User: The target is a DUF732 domain-containing protein from Streptomyces.

Target sequence: MTVRRPLAAILLLTATATACGSDKPDNSKPDNNPASIKNAAQEAVYADQAAKGDPGDLKGVTPSIVAEQGHHICKLLDQGQSVEDAAAQTRLGFSAKETGALIGAAPALCPQHGQAIDAWIAALGQ

Starting minibinder: NKKLKKLIKKLLEIIKILKEQELSKEELEELRDEFKEEKKEYKKSGGSKDILFSILIKFGMFLAMANGIPPTPEQLKFYKKLKKSMEKVLKSN

Predicted complex (target, then binder):
């Protein structure tokens, strides 16, 4: 609510204030229904798991914001991209360490991809 | 803060290049390295992790669109609004 206070952070992007920033092309505003509550719990687990993988970068980021990237990763995988391709796309904006943590936590949001994600992580250890 | 303005300026510069040019893998890596340095400076300044993370999400989405899928008219309108908002931040003190 008060993130609209007068400083430059208020003018920044829809980054934090941004339930209002749902000018995103593919979304309508969600209702507070039981599916939304379950989704918030999944997002909290995702954010916690991602922060364990990269605490220096991801600990302390608001769970719904971290999970925005997690949902995007899951969408790519649902659309048929390999974990490698989803990681390469995530790597465009994030470091290797951030990407590994963000991909590695994705089973909290899309458990159907857990085996593929685990295989990809094991292959990184080579 | 001043480090945020530098980060936004670098982001807008990179987005402009990506809209105007097809880049080699090496050129993309150079742009990512430049952005990584601005990320480091913002982190050192104690800048908001939420703001930084949100910027990184949008940067990655714009890069993906530039390299794989052209934006829809709705995405282009969103990008123009976002760019305008970031330019306002750069002009304010």
């Amino acid at each position: 609510m008060t993130v609209r206070r007068p400083l430059a952070a208020i003018l920044l992007l829809t980054a934090t204030a941004t339930a209002c920033g749902s000018d995103k092309p593919d979304n309508s505003k969600p209702d507070n229904n039981p599916a939304s509550i379950k989704n918030a719990a999944q997002e909290a687990v995702y954010a916690d798991q991602a922060a364990k993988g990269d605490p220096g970068d991801l600990k302390g980021v608001t769970p719904s914001i971290v999970a925005e990237q997690g949902h995007h990763i899951c969408k790519l995988l649902d659309q048929g991209q390999s974990v490698e391709d989803a990681a390469a796309q995530t790597r465009l904006g994030f470091s290797a360490k951030e990407t590994g943590a963000l991909i590695g936590a994705a089973p909290a949001l899309c458990p159907q991809h857990g085996q593929a994600i685990d295989a990809w992580i094991a292959a990184l250890g080579q | 803060n001043k480090k945020l303005k530098k980060l936004i300026k670098k982001l807008l510069e990179i987005i402009k290049i990506l809209k105007e040019q097809e880049l080699s893998k090496e050129e993309l890596e150079e742009l990512r390295d430049e952005f990584k340095e601005e990320k480091k400076e913002y982190k050192k300044s104690g800048g908001s992790k939420d703001i930084l993370f949100s910027i990184l999400i949008k940067f990655g989405m714009f890069l993906a669109m530039a390299n794989g899928i052209p934006p829809t008219p709705e995405q282009l309108k969103f990008y123009k609004k976002l760019k305008k908002s970031m330019e306002k931040v750069l002009k304010s003190n």

All structures and binding effects here are computed, not measured. What do the binder changes D50E and F59P do?

Advisor: This mutant ranks far worse than the start, which remains the baseline. D50 hydrogen-bonds to target T62 and F59 grazes target L92 and G93, but the mutant cannot be placed reliably. Proline may disrupt the binder's third helix.

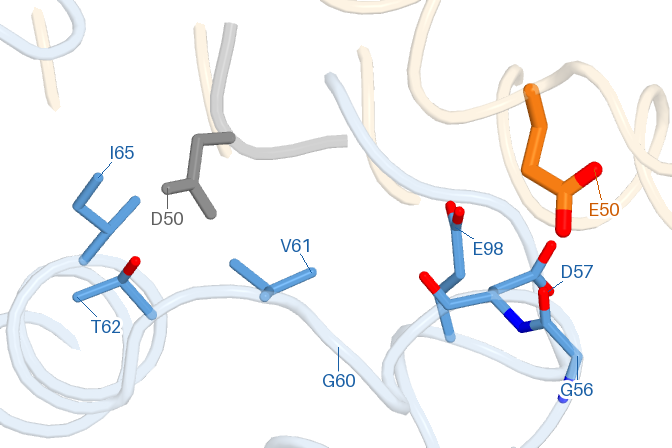
D50E is overlaid on the earlier pose near target T62 and I65, with the old side chain gray, the new orange and target residues blue. These views use one predicted model apiece and draw its polar contacts as dashes; the text follows the consensus of the predictions, so the two can differ.

User: What about S54H, I55P and L82I?

Advisor: They are predicted to be harmful. Of the original residues, only S54 reaches the target, brushing I65. The mutant's placement is uncertain, perhaps again because proline breaks helix 3's backbone hydrogen bonding.

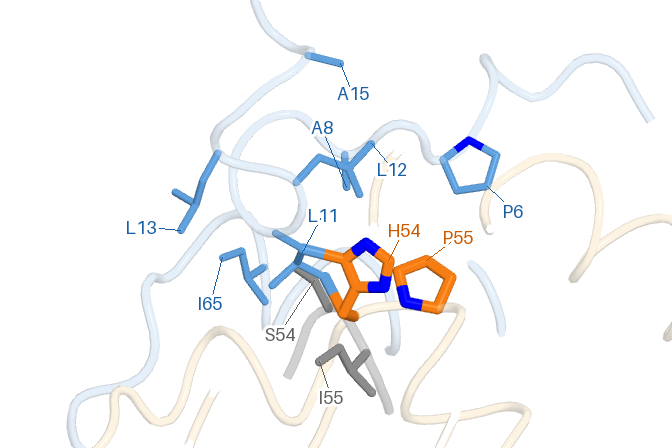
S54H and I55P appear with target L11, L12 and I65.

User: And P71A with L76I?

Advisor: The pair ranks better and becomes the baseline. Neither position, in a loop and helix 4 respectively, holds a target contact before or after. The binder shifts and its I57 meets target F94, so the benefit may be indirect.

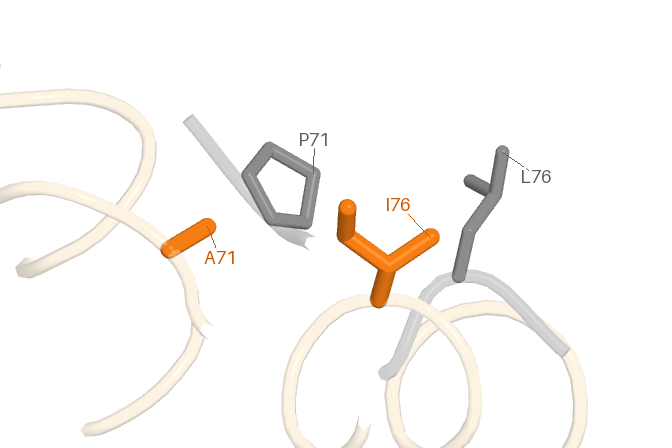
P71A and L76I are shown with the old binder overlaid on the new pose.

User: How do K36Y, L56G and K58V fare?

Advisor: They are predicted to boost binding greatly and join the baseline. In helix 2, Y36 gains a slight contact with target S95. G56 only skims target G93 and F94, whereas leucine rested against F94, and position 58 stays off the interface. The pose shifts, bringing binder K49 against target D57 but breaking binder K39's salt bridge to target E98. These contacts don't readily explain the gain.

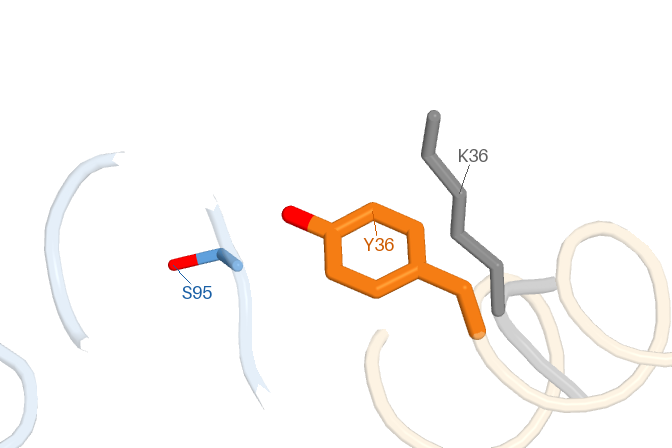
K36Y appears beside target S95, with the old binder overlaid on the new pose.

User: What happens with R32E and I76K?

Advisor: They are predicted to be harmless, leaving the baseline as it is. E32 removes a like-charge pairing with target R91 but also a hydrogen bond to its backbone, effects that may cancel. Binder position 76 still makes no lasting contact.

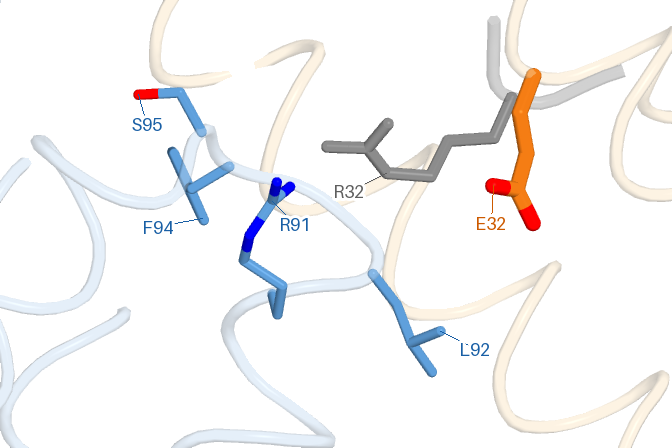
R32E is shown near target R91 and L92.

User: And Y36V, D50E and S54P?

Advisor: This mutant ranks worse. V36 loses the light touch on target S95, while E50 keeps the hydrogen bonds to target T62. P54 sits more firmly against target I65 than serine did, but may strain helix 3.

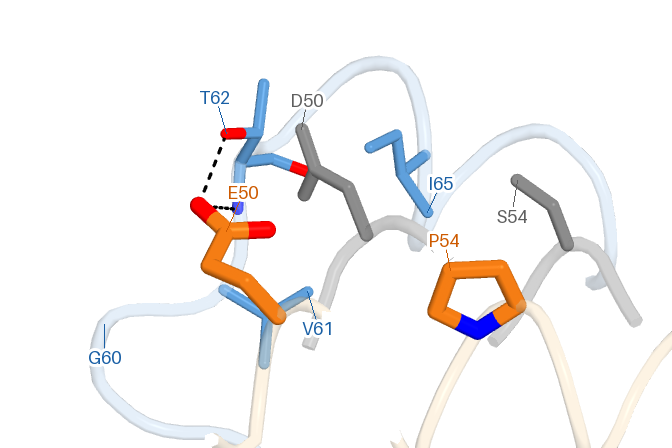
D50E and S54P appear with target V61, T62 and I65.

User: What do M65F, N67I and K80L do?

Advisor: Together they are predicted to diminish binding. F65 newly brushes target L11, I67 grazes target L92 as asparagine did, and position 80 stays out of contact. The added hydrophobic surface seemingly finds little to cover, though the cause is unclear.

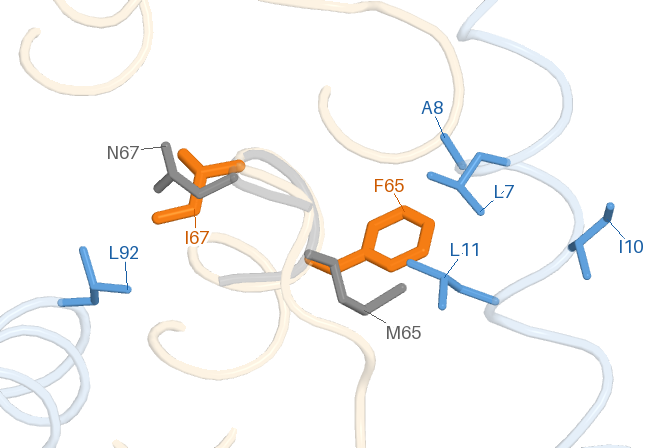
M65F and N67I are drawn with target L11 and L92.

User: How about S54T, L63D and E74I?

Advisor: They rank far worse. D63 puts a charge against target L92 where leucine offered a hydrophobic match. I74 trades a salt bridge with target K75 for contact with target E68. Either could be costly, while T54 keeps serine's light touch on target I65.

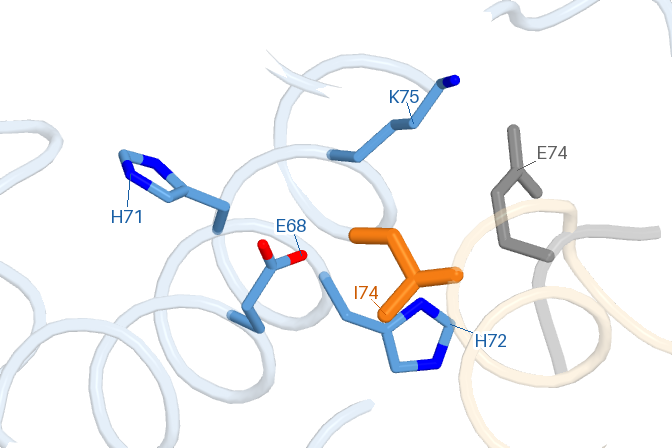
E74I is shown among target E68, H72 and K75.

User: And F62I, A66T and Q75Y?

Advisor: The set is predicted to be very harmful. Y75 still lies against target H72, but glutamine's hydrogen bond to it gives way to one with target Q69. T66 picks up target L7. Position 62 touches the target in neither form, so any effect there may involve the binder's own fold.

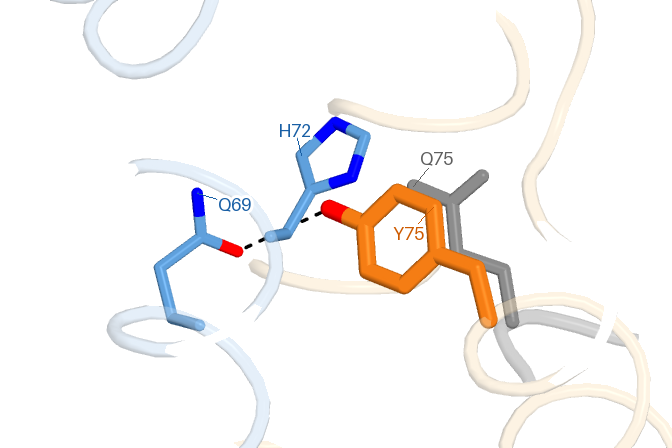
Q75Y appears beside target Q69 and H72.

User: What comes of F53Q with A64F?

Advisor: Predicted binding is sharply diminished. F53 fills a largely hydrophobic target pocket formed by L58, V61, I65, V66, Q69, F94 and L102. Polar Q53 covers only part of it, though it hydrogen-bonds to target E98. Meanwhile, bulky F64 meets target L76 and Q89, and binder I69 loses its contact with Q89. Both changes could contribute.

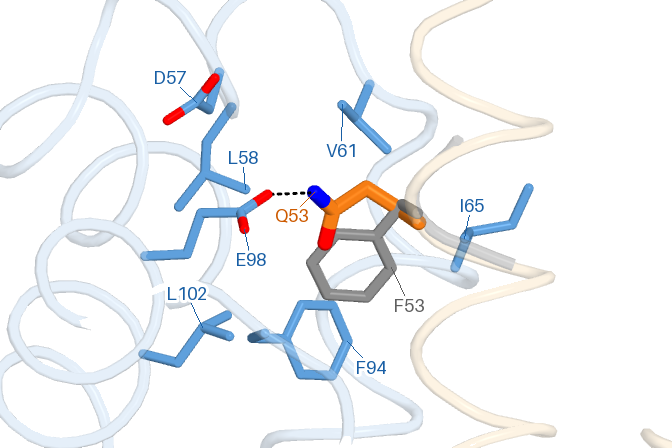
F53Q is drawn with target L58, V61, F94 and E98.

User: What about G60Q and T72F?

Advisor: The ranking hardly moves, so neither is kept. Q60 adds a hydrogen bond to target Q69 that glycine lacked, and F72 extends the loop's contact from target K75 to H72, L76 and Q79. More contact brings no evident advantage here.

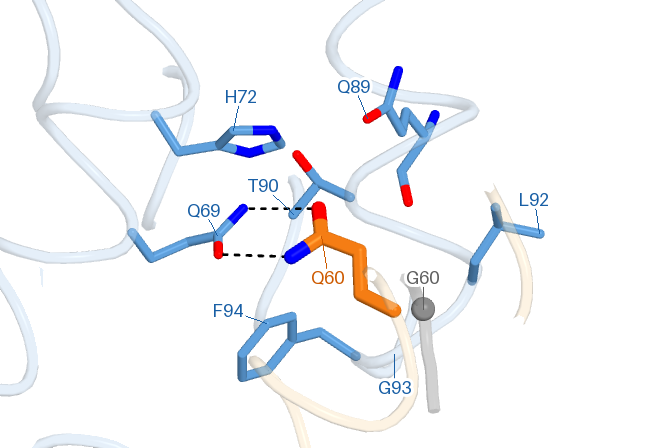
G60Q appears near target Q69, Q89 and L92.

User: And F53L with K77E?

Advisor: These are predicted to be harmless, and the baseline stands. L53 retains target V61, I65, V66 and F94 from phenylalanine's pocket, suggesting that a smaller hydrophobic side chain suffices. Position 77 stays clear of the target.

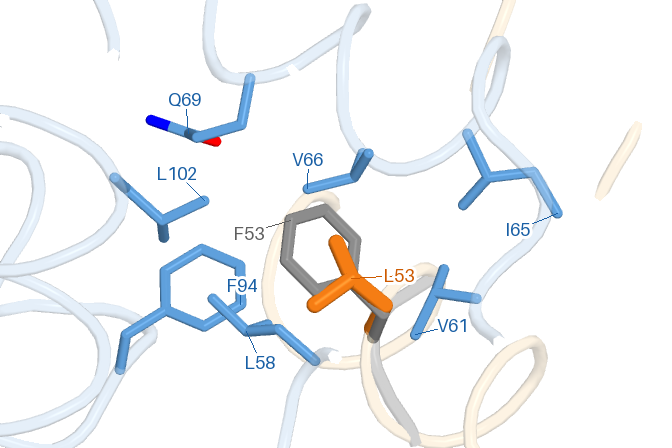
F53L is shown among target V61, I65, V66 and F94.

User: How do F59M and F62M fare?

Advisor: They rank worse. M59 brushes target L92 much as before, and M62 gains target I10. The contacts don't explain the decline, but the aromatic rings may support the binder's fold.

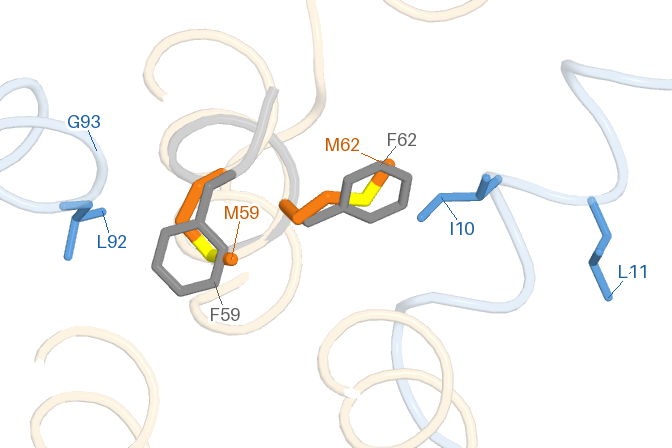
F59M and F62M appear with target I10, L92 and G93.

User: What do K49N and K77H do?

Advisor: The mutant ranks level with the baseline and is set aside. Like lysine, N49 hydrogen-bonds to the target backbone at G56 and K59, and it adds a bond at D57, so donating hydrogen bonds may matter more than charge. H77 newly meets target P6.

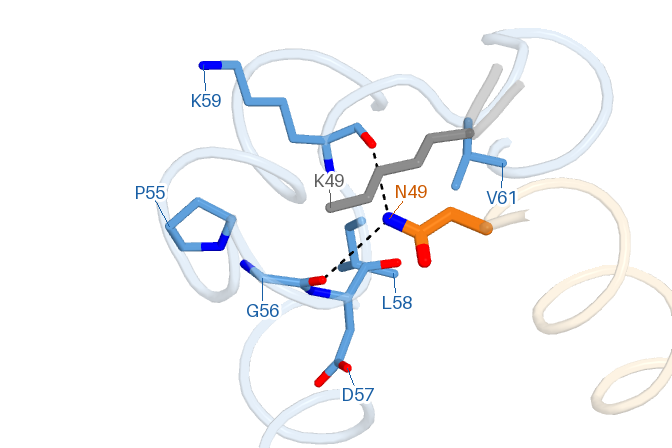
K49N is drawn beside target G56, D57 and K59.

User: And K19M, E22Q and A64F?

Advisor: They are predicted to diminish binding greatly. Binder positions 19 and 22 remain off the interface. Where alanine only grazed target L92, F64 presses on both L92 and Q89, and binder I69 again loses target Q89. With both A64F mutants faring badly, crowding is a plausible cause, although the change never appears alone.

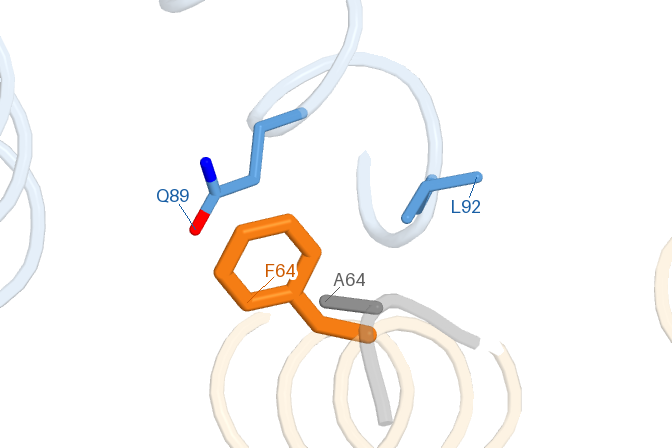
A64F is shown with target Q89 and L92.

User: What about K19Y, K39R and K43R?

Advisor: Their predicted effect is neutral, so the baseline holds. The arginines in helix 2 do what the lysines did: R39 hydrogen-bonds to the backbone of target G93, and R43 pairs with the negative charge of target D57. Y19 gains target A8 and L11 without apparent benefit.

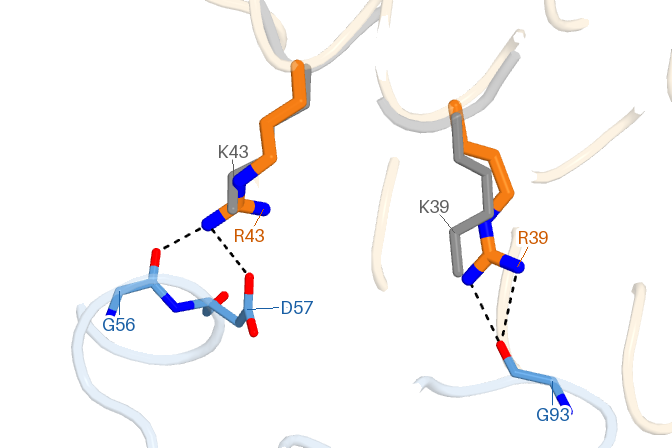
K39R and K43R appear near target D57 and G93.

User: And D50S with I76K?

Advisor: The pair ranks about the same and is not adopted. Serine lets go of target I65 but preserves aspartate's hydrogen bonds to the side chain and backbone of target T62, so the negative charge seems dispensable. K76 stays out of contact.

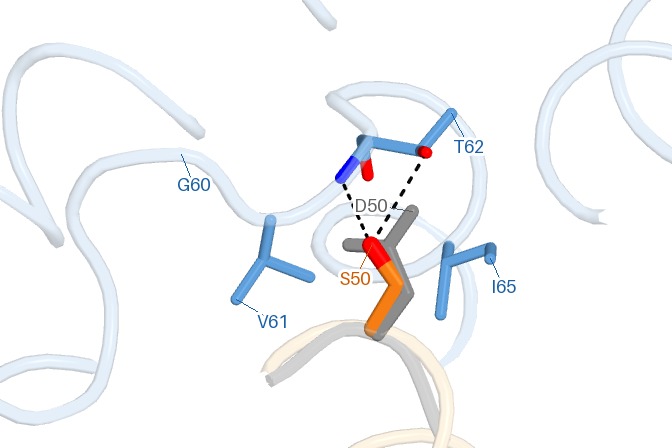
D50S appears with target T62 and I65, with the old binder overlaid on the new pose.

User: What happens with E22D, F53L and G56L?

Advisor: They are predicted to be harmless, but no better. L53 again occupies part of the pocket, and position 22 remains away from the target. Restored L56 leans on target F94 while binder I57 loses it. This hints that glycine is not essential to the earlier gain from K36Y, L56G and K58V.

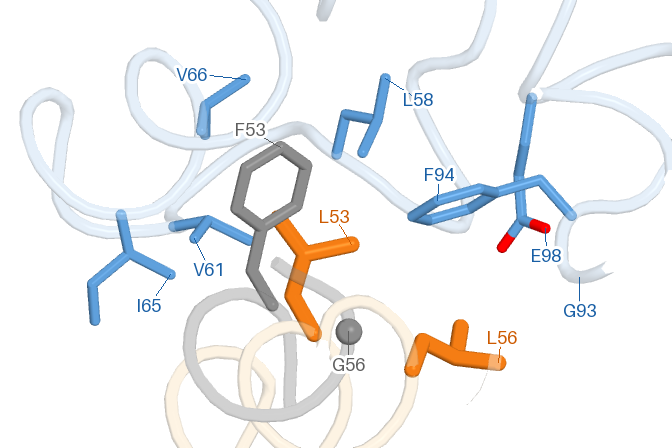
F53L and G56L are drawn with target L58, V61, I65 and F94.

User: Which design is best overall, and what does this target want?

Advisor: The best carries K36Y, L56G, K58V, P71A and L76I. It ranks far better than the start, with a confidently predicted interface.

Its sequence is: NKKLKKLIKKLLEIIKILKEQELSKEELEELRDEFYEEKKEYKKSGGSKDILFSIGIVFGMFLAMANGIPATPEQIKFYKKLKKSMEKVLKSN

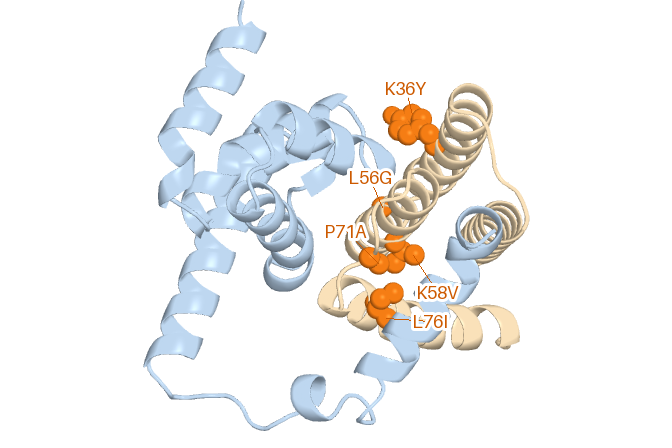
The whole complex shows the target in pale blue and the binder in pale orange, with side chains that differ from the start as orange spheres.

The predictions favor a hydrophobic face on binder helix 3: phenylalanine or leucine at 53 in the pocket around target V61 and I65, I57 against target F94, and leucine at 63 against target L92.

Around that face, they favor hydrogen-bonding side chains at binder 49 and 50 for the target stretch from G56 to T62, and lysine or arginine at 43 for target D57. Binder E74 and Q75, paired with target K75 and H72, look worth keeping, though neither is changed in isolation.

They disfavor mutants with proline in helix 3, a polar residue at 53, a charge at 63, bulk at 64, or loss of the rings at 59 and 62, each an inference from changes made in combination.